The target was proteasome assembly chaperone 3 from a Candidatus Lokiarchaeota archaeon, possibly just one domain of it: MKAIIERSKQLDKIKIHISIFTLHKSYLVLISDQETMGIGNVTLGIPPSIEGMKVSAATHQLFGVQQKILSNIIVEKISSFFNAPVLLLLFLKSISDDQEISKPLILFLNEILIDIPKNGNI

The starting binder was a nanobody of 126 residues: QVQLQESGGGLVAAGGSLRLSCAASGNINNNWIFGWYRQAPGKERELVASIFSGAIIDYADSVKGRFTISRDNAKNTVYLAMASLKPEDTAVYYCAAVEFLKTSLDWDPPEAYDYWGQGTQVTVSS

Folding the sequences together gives this model.
Amino acid sequence: MKAIIERSKQLDKIKIHISIFTLHKSYLVLISDQETMGIGNVTLGIPPSIEGMKVSAATHQLFGVQQKILSNIIVEKISSFFNAPVLLLLFLKSISDDQEISKPLILFLNEILIDIPKNGNI
Amino acid sequence: QVQLQESGGGLVAAGGSLRLSCAASGNINNNWIFGWYRQAPGKERELVASIFSGAIIDYADSVKGRFTISRDNAKNTVYLAMASLKPEDTAVYYCAAVEFLKTSLDWDPPEAYDYWGQGTQVTVSS
């Protein structure tokens, strides 16, 4: 399985790694502040429409107790961007819920998404 | 469509406190970003504070430790609690809002926001 995006950025004292992989009509996203990836928080994002059918937009916490709000924010953004289901693994060991890194991480994500060529194909 | 209405401005002595309110109407949910901006005479509009999802909060350096932004989702209202007010805080204060999913850049610049209130005057006497 090959990543369509692999980026890292130094955000203050912490280096963030983001990888995006394609699955069948869906995406796997890995985010870590460590050089190795762990499970961390696992969240599923579902867009409001899948394959032309209207569904309820939703986020589902599948595993983990930390970073619930940040995971929901990230997975909603990416699922909306791709208009597809997204499975997010957020593995942050150096960051607590009260860390001020949340906005810089979201801005880094926005930079990555801007750089993805828009799917002009159906 | 979103409409924003500020209230709570007025005249206060230096060292005093005020609480501004921004009542939002329309289709608002947790995915909306709110910001408080201010504009003093002869100056550009500047960020005071922003709040997203109740947990991602940013403050201008000049107000850190003195101002607190908060949001009551049940009332669709955003607050700015201002303490230890200084004459330099004298300005018209504006509430602004944008959908998070529509943002592609930072939401500190006023250009990031789609909706604005009419403003409320805060005057701090020395």
């Amino acid at each position: 399985m090959k990543a369509i995006i692999e980026r890292s950025k130094q955000l203050d004292k912490i280096k963030i790694h983001i990888s995006i992989f394609t699955l069948h009509k869906s995406y796997l996203v890995l985010i870590s502040d460590q050089e190795t990836m762990g499970i961390g928080n696992v969240t599923l994002g579902i867009p409001p429409s899948i394959e032309g059918m209207k569904v309820s937009a939703a986020t589902h916490q599948l595993f983990g107790v930390q970073q619930k709000i940040l995971s929901n924010i990230i997975v909603e953004k990416i699922s909306s961007f791709f208009n597809a289901p997204v499975l997010l693994l957020l593995f942050l060991k150096s960051i607590s819920d009260d860390q001020e890194i949340s906005k810089p991480l979201i801005l880094f994500l926005n930079e990555i998404l801007i750089d993805i060529p828009k799917n002009g194909n159906i | 469509q979103v409409q924003l209405q500020e209230s709570g401005g007025g005249l206060v002595a230096a060292g005093g406190s005020l609480r501004l309110s921004c009542a939002a109407s329309g289709n608002i949910n947790n995915n909306w970003i709110f910001g408080w901006y201010r504009q003093a005479p002869g100056k550009e509009r500047e960020l005071v504070a922003s709040i997203f999802s109740g947990a991602i909060i940013d403050y201008a350096d000049s107000v850190k430790g003195r101002f607190t932004i908060s949001r009551d989702n049940a009332k669709n209202t955003v607050y700015l609690a201002m303490a230890s007010l200084k004459p330099e805080d004298t300005a018209v204060y504006y509430c602004a809002a944008v959908e998070f999913l529509k943002t592609s850049l930072d939401w500190d610049p006023p250009e990031a926001y789609d909706y604005w209130g009419q403003g409320t005057q805060v005057t701090v006497s020395s």

The site was largely helical. One stretch of the target offered Ile69, Ile73, Glu76, Lys77 and Ser80, and another offered Ser102, Lys103, Ile106, Leu107 and Ile114. The nanobody met this mixture of greasy and charged side chains with all three of its binding loops, CDR1, CDR2 and CDR3. Every structure and every effect described here was computed, and none was measured.

## Mutant 1

With p.Asn31Ser, p.Lys102Pro and p.Ser104Ile in place, the binder was predicted to fall far short of the starting sequence, our first working design. Originally, Asn31 hydrogen-bonded to target Glu76, Ser104 rested against target Ile114, and Lys102 had no regular partner. The mutant could not be placed reliably, so a lost hydrogen bond or a loop distorted by proline remained guesses.

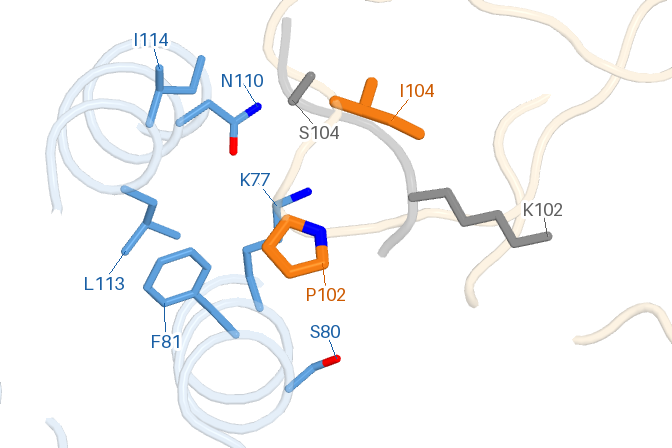
Mutations p.Lys102Pro and p.Ser104Ile are overlaid on the earlier pose near target Lys77, Phe81 and Ile114, with old side chains gray, new ones orange and target residues blue. Each close-up shows one of several predicted models, with close polar atoms joined by dashes; a bond that most other predictions lack is treated as absent in the text.

## Mutant 2

The interaction made by the p.Leu101Asn, p.Thr103Asp and p.Trp107Leu mutant lost a great deal of predicted strength. Leu101 had leaned on target Lys77 and Ser80, Thr103 had hydrogen-bonded to that lysine, and Trp107 had covered target Lys103, Ile106 and Leu107. No dependable structure emerged, but giving up so much nonpolar surface plausibly hurt.

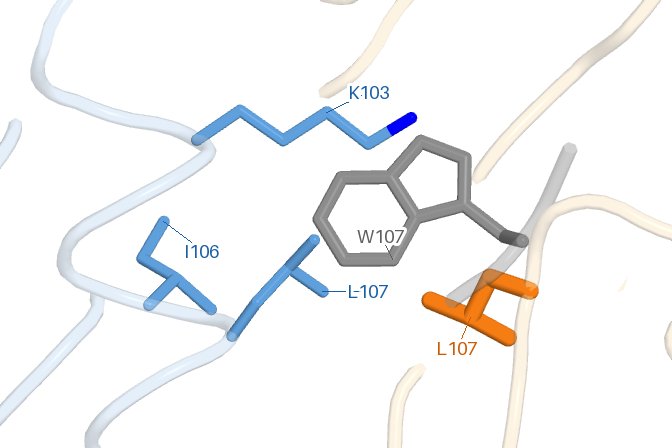
Mutation p.Trp107Leu is overlaid on the earlier pose beside target Lys103, Ile106 and Leu107.

## Mutant 3

For p.Phe52Glu, p.Phe100Asn and p.Leu101Ile, modelled affinity seemed far lower than the working design's. Both phenylalanines had touched target Ile73, and Phe100 also reached target Lys77 and Ile106. The new contacts were uncertain. A charged glutamate might sit poorly against an isoleucine, although no single mutation could be blamed.

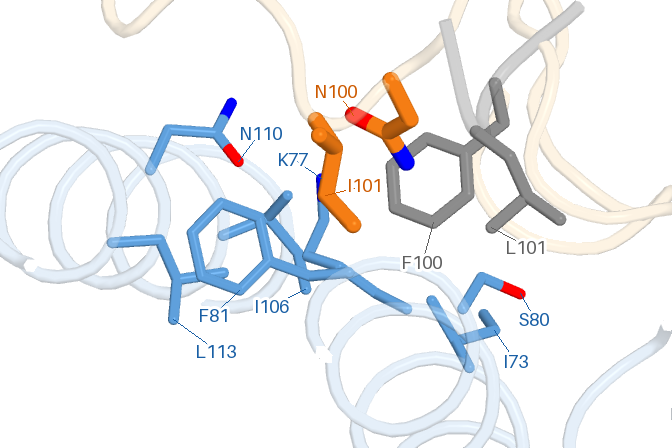
Mutations p.Phe100Asn and p.Leu101Ile appear with target Ile73, Lys77, Ser80 and Ile106.

## Mutant 4

Introduced into the working design, p.Ser104Phe, p.Trp107Gln and p.Asp108Gln produced a large loss in predicted binding. Target Lys103 had been held by both the Trp107 ring and a salt bridge from Asp108. Glutamine offers neither a ring nor a charge, which may have mattered, but the complex was too uncertain to tell.

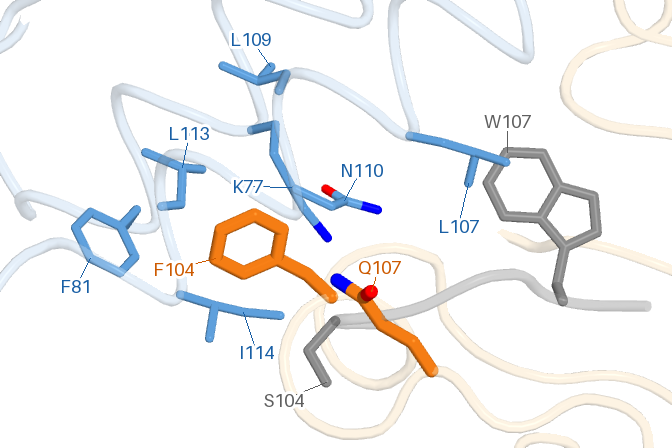
Mutations p.Trp107Gln and p.Ser104Phe are overlaid on the earlier pose near target Leu107, Asn110 and Ile114.

## Mutant 5

Binding after p.Ala55Ser and p.Phe100Thr was tentatively predicted to be reduced. Ala55 had sat against target Ile69, and Phe100 against target Ile73, Lys77 and Ile106. Both mutations brought small hydroxyl-bearing side chains to largely nonpolar contacts, though without a trustworthy pose the cause stayed open.

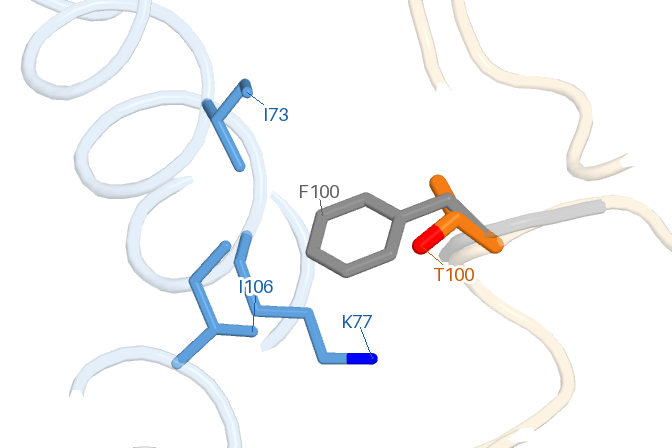
Mutation p.Phe100Thr is overlaid on the earlier pose beside target Ile73, Lys77 and Ile106.

## Mutant 6

With p.Ala55Val and p.Asp106Asn in place, the binder was predicted to outperform the working design. Val55 kept the contact with target Ile69, offering it a larger nonpolar surface. Asn106 stayed against target Leu107 but gave up the aspartate's salt bridge to target Lys103. That bridge was apparently dispensable, perhaps because the binder's Asp108 already paired with the lysine. Either mutation could have supplied the gain, and both were carried forward.

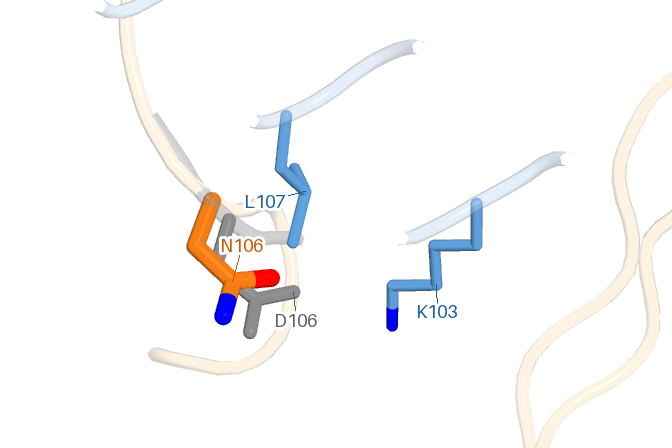
Mutation p.Asp106Asn appears with target Lys103 and Leu107.

## Mutant 7

The interaction made by the p.Ser53Gly, p.Phe100Ile and p.Leu105Gln mutant was computed to be much weaker than the new working design's. Ser53 had only grazed target Ile69 and Ile73, while Leu105 had lain against target Ile114. Glycine might have loosened CDR2, or branched isoleucine might have fitted badly beside target Lys77, but there was no reliable model to check.

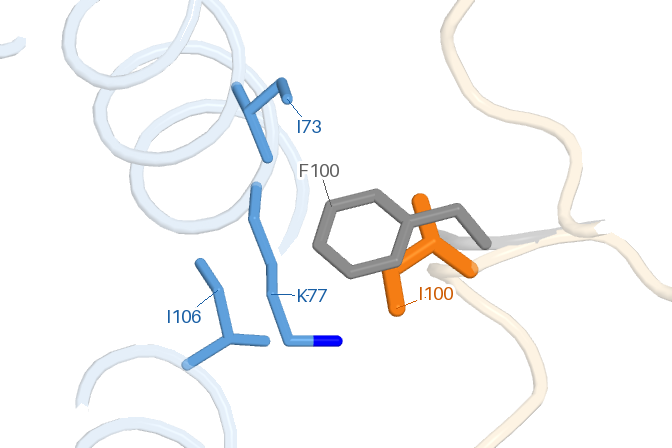
Mutation p.Phe100Ile appears with target Ile73, Lys77 and Ile106.

## Mutant 8

For p.Asp58Thr, p.Glu99Asn and p.Leu105Gln, predicted affinity appeared higher than the working design's. Thr58 replaced a salt bridge to target Lys103 with a hydrogen bond, and the binder's Asn106 gained a hydrogen bond to the same lysine. Binder position 99 had no lasting contact before or after. Gln105 traded packing against target Ile114 for a light brush with target Leu107, Asn110 and Ile114.

Two negative charges were gone, and since burying charge is costly, neutral partners may have served the lysine more cheaply. The effects were not separated, and all three mutations joined the working design.

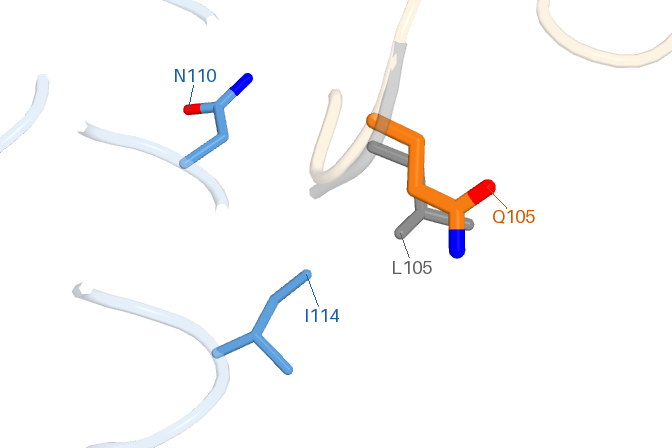
Mutation p.Leu105Gln appears with target Asn110 and Ile114.

## Mutant 9

Introducing p.Asn31Leu, p.Thr58Tyr and p.Ser104Tyr produced a steep loss in computed binding. Leucine could not reproduce the Asn31 hydrogen bond to target Glu76, and the tyrosines may have been too bulky where Thr58 had met target Lys103 and Ser104 had met target Ile114. Their placement remained unresolved.

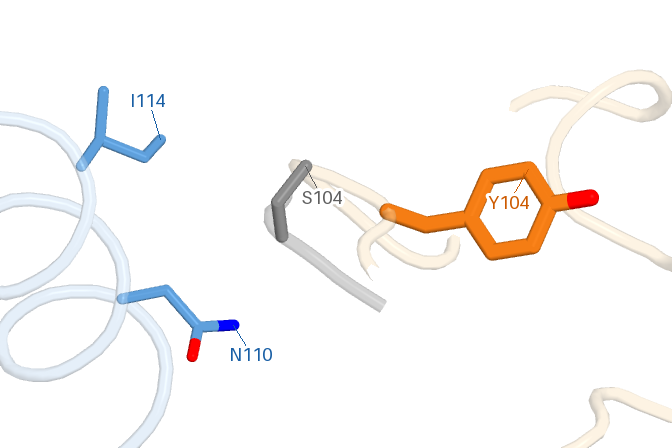
Mutation p.Ser104Tyr is overlaid on the earlier pose near target Asn110 and Ile114.

## Mutant 10

Binding after p.Val55Tyr, p.Ile56Val and p.Thr58Trp was greatly reduced, at least in prediction. Tyr55 kept the valine's contact with target Ile69 and its backbone hydrogen bond to target Gln99, and added target Leu70, Asp98 and Ser102. Val56 picked up target Ile106. However, Trp58 merely lay against target Lys103, which lost its hydrogen bonds from binder positions 58 and 106. The extra packing perhaps could not repay leaving that charge with fewer polar partners.

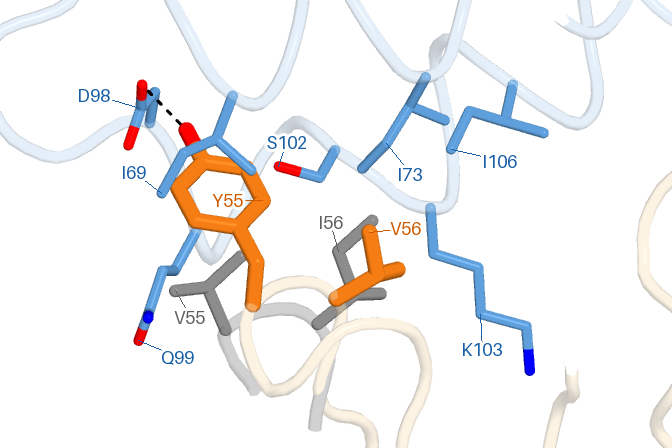
Mutations p.Val55Tyr and p.Ile56Val appear with target Ile69, Asp98, Gln99, Ser102 and Lys103.

## Mutant 11

With p.Thr103Ile, p.Trp107Phe and p.Asp108Ser in place, the binder was expected to underperform the working design badly. The mutations removed a hydroxyl that had bonded to target Lys77, shrank the ring over target Ile106 and Leu107, and took away the remaining salt bridge to target Lys103. Any of these could have contributed, and no convincing arrangement was found.

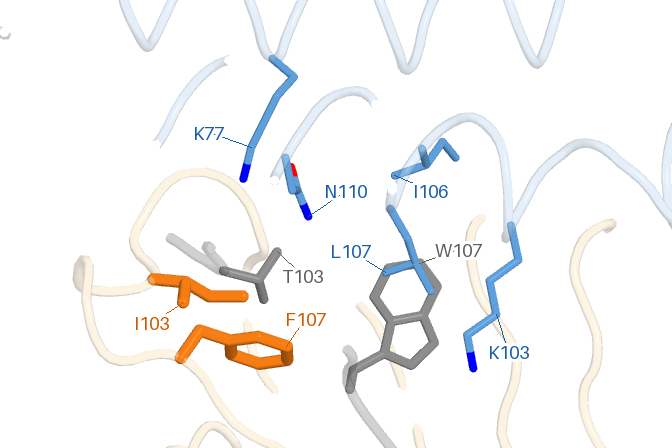
Mutations p.Trp107Phe and p.Thr103Ile are overlaid on the earlier pose near target Lys77, Lys103 and Leu107.

## Mutant 12

The interaction made by the p.Val55Ser, p.Phe100Thr and p.Gln105Leu mutant lost much of its modelled strength. Serine at 55 and threonine at 100 again came together, and again the pose was unsettled. Weaker packing against target Ile69 and Ile73 was one possible reason, with the restored Leu105 a further unknown.

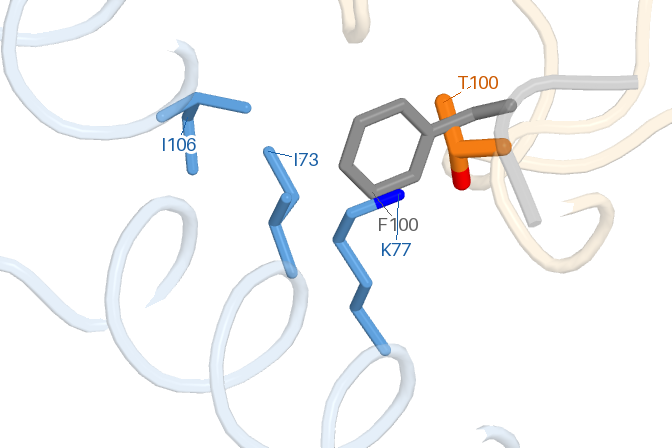
Mutation p.Phe100Thr appears with target Ile73, Lys77 and Ile106.

## Mutant 13

For p.Ser104Leu and p.Gln105Leu, computed affinity seemed far lower than the working design's. Ser104 had touched target Ile114, and Gln105 had skimmed the same area. We might expect leucines to suit such a neighbour, but the mutant had no clear placement, and the old contacts did not explain the loss.

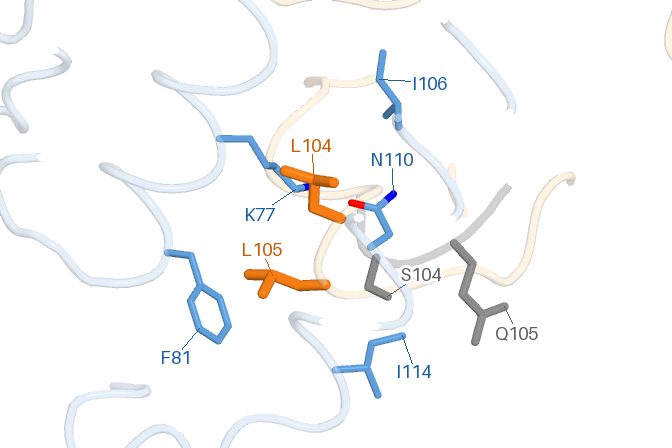
Mutations p.Ser104Leu and p.Gln105Leu are overlaid on the earlier pose near target Phe81, Asn110 and Ile114.

## Mutant 14

Introduced into the working design, p.Phe52Leu, p.Phe100Asn and p.Ser104Leu produced a gain in predicted binding. Leu52 stayed on target Ile73. Asn100 let go of target Ile73 and Ile106, but kept its packing and backbone hydrogen bond with target Lys77 and added a side-chain hydrogen bond. Leu104 spread across target Asn110, Leu113 and Ile114, where serine had reached only the last.

Elsewhere, the binder's Asn31 and Ile56 closed onto target Ile73, with Asn31 also bonding to its backbone. Thr103 lost its side-chain bond to target Lys77, and Asn106 its bond to target Lys103. Smaller residues at 52 and 100 may have let the loops resettle and made room for Leu104. Notice that Asn100 and Leu104 had each appeared in a losing mutant, so their company evidently mattered. All three mutations were kept.

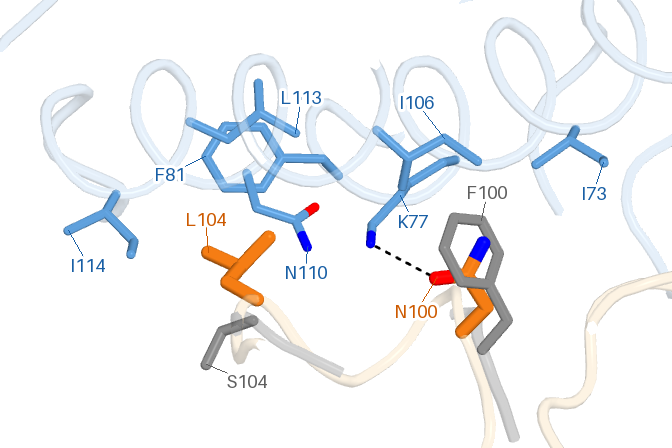
Mutations p.Phe100Asn and p.Ser104Leu appear with target Ile73, Lys77, Asn110, Leu113 and Ile114.

## Mutant 15

Binding after p.Asn31Arg, p.Leu101Arg and p.Asp108Tyr was, going by the prediction, sharply reduced. Asn31 had engaged target Ile73 and Glu76, Leu101 had covered target Glu76, Lys77 and Ser80, and Asp108 had paired with target Lys103. The new geometry was unclear, but adding two positive charges and removing a negative one probably ill suited a site with two lysines.

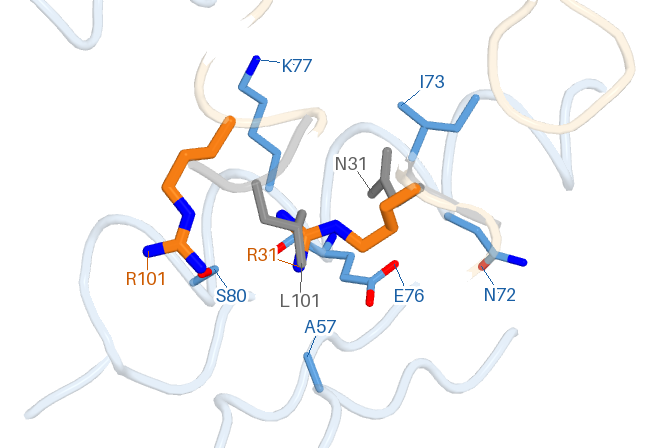
Mutations p.Asn31Arg and p.Leu101Arg are overlaid on the earlier pose near target Ile73, Glu76, Lys77 and Ser80.

## Mutant 16

With p.Asn106Trp and p.Trp107Tyr in place, the binder was predicted to trail far behind the working design. Trp106 kept the contact with target Leu107 and added target Lys103. Tyr107, though, only brushed those two residues and missed target Ile106, whereas tryptophan had pressed against all three. A large ring next door apparently could not substitute for the one at binder position 107.

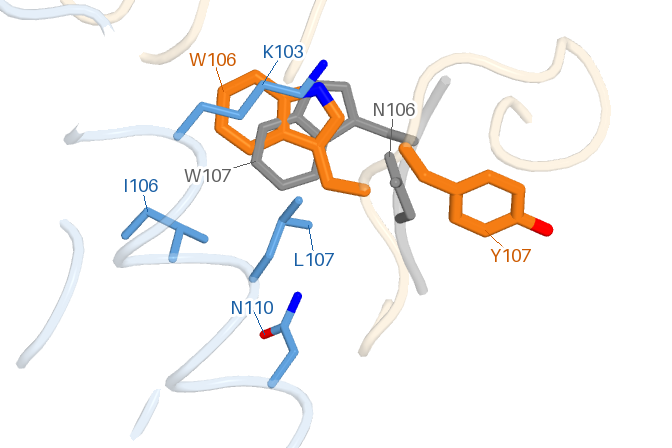
Mutations p.Trp107Tyr and p.Asn106Trp appear with target Lys103, Ile106, Leu107 and Asn110.

## Mutant 17

The interaction made by the p.Ser50Tyr, p.Leu101Ala and p.Leu104Val mutant lost predicted strength. Tyr50 hydrogen-bonded to target Lys103, which serine had hardly reached. But Ala101 only skimmed target Lys77 and Ser80, and Val104 exchanged the leucine's packing for a backbone hydrogen bond to target Asn110. Contacts around target Ile73 and Glu76 also shuffled. The new bonds seemingly did not make up for shortening two leucines.

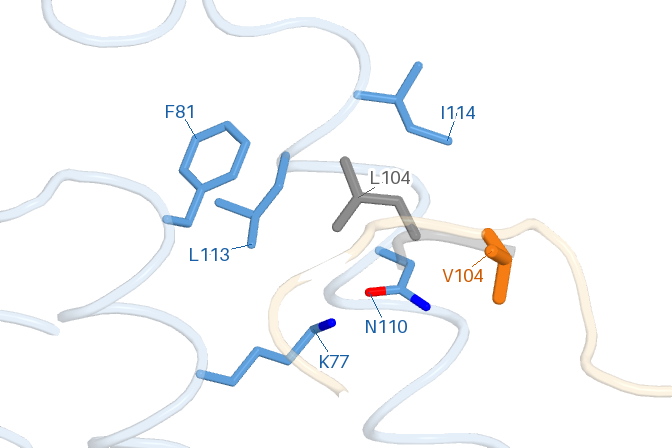
Mutation p.Leu104Val appears with target Asn110, Leu113 and Ile114.

## Mutant 18

For p.Thr103Ala, p.Leu104Pro and p.Trp107Leu, expected affinity appeared far lower than the working design's. Thr103 had held target Lys77 through its backbone, which alanine could in principle preserve. Losing the broad contacts of Leu104 and Trp107, or constraining the loop with proline, looked the likelier trouble, although no firm structure was obtained.

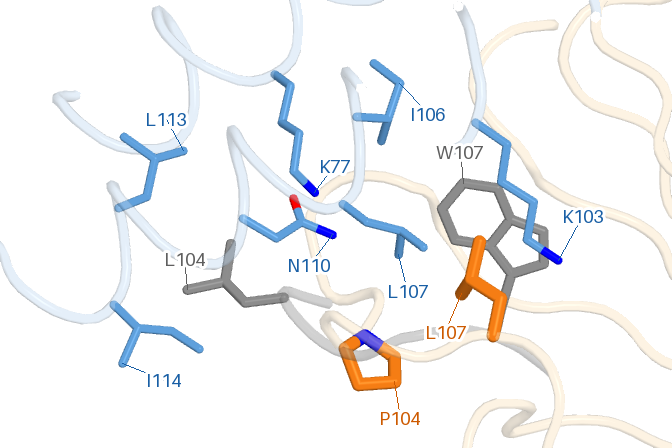
Mutations p.Leu104Pro and p.Trp107Leu are overlaid on the earlier pose near target Lys103, Ile106, Leu107, Leu113 and Ile114.

## The resulting design

Mutant 14 was the best overall, with a confidently modelled interface and far better predicted binding than the start. It carried p.Phe52Leu, p.Ala55Val, p.Asp58Thr, p.Glu99Asn, p.Phe100Asn, p.Ser104Leu, p.Leu105Gln and p.Asp106Asn.

Its sequence was: QVQLQESGGGLVAAGGSLRLSCAASGNINNNWIFGWYRQAPGKERELVASILSGVIITYADSVKGRFTISRDNAKNTVYLAMASLKPEDTAVYYCAAVNNLKTLQNWDPPEAYDYWGQGTQVTVSS

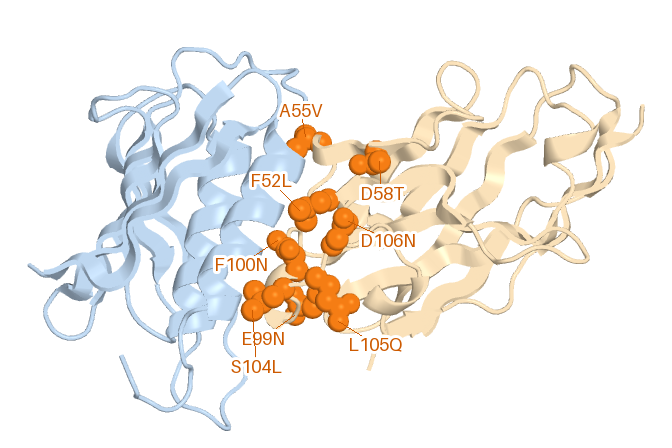
The whole final complex shows the target in pale blue and the binder in pale orange, with side chains that differ from the start as orange spheres.

So what did this target want? Mutations always came in groups, so each preference is an inference. Over target Ile69 and Ile73, the predictions favored medium aliphatic side chains, the binder's Leu52, Val55 and Ile56, alongside Asn31 bonding to target Glu76. Around target Lys77, they favored hydrogen bonds from Asn100 and the Thr103 backbone, with Leu101 as nonpolar cover. Leu104 suited target Leu113 and Ile114, but succeeded only in the company of Leu52, Asn100 and Gln105.

At target Lys103, the predictions favored the broad ring of Trp107, one salt bridge from Asp108, and compact neutral polar residues at binder positions 58 and 106. They disfavored every combination that replaced the binder's Asn31, Leu101, Thr103, Trp107 or Asp108, put an aromatic ring at 58 or 104, or added proline to CDR3.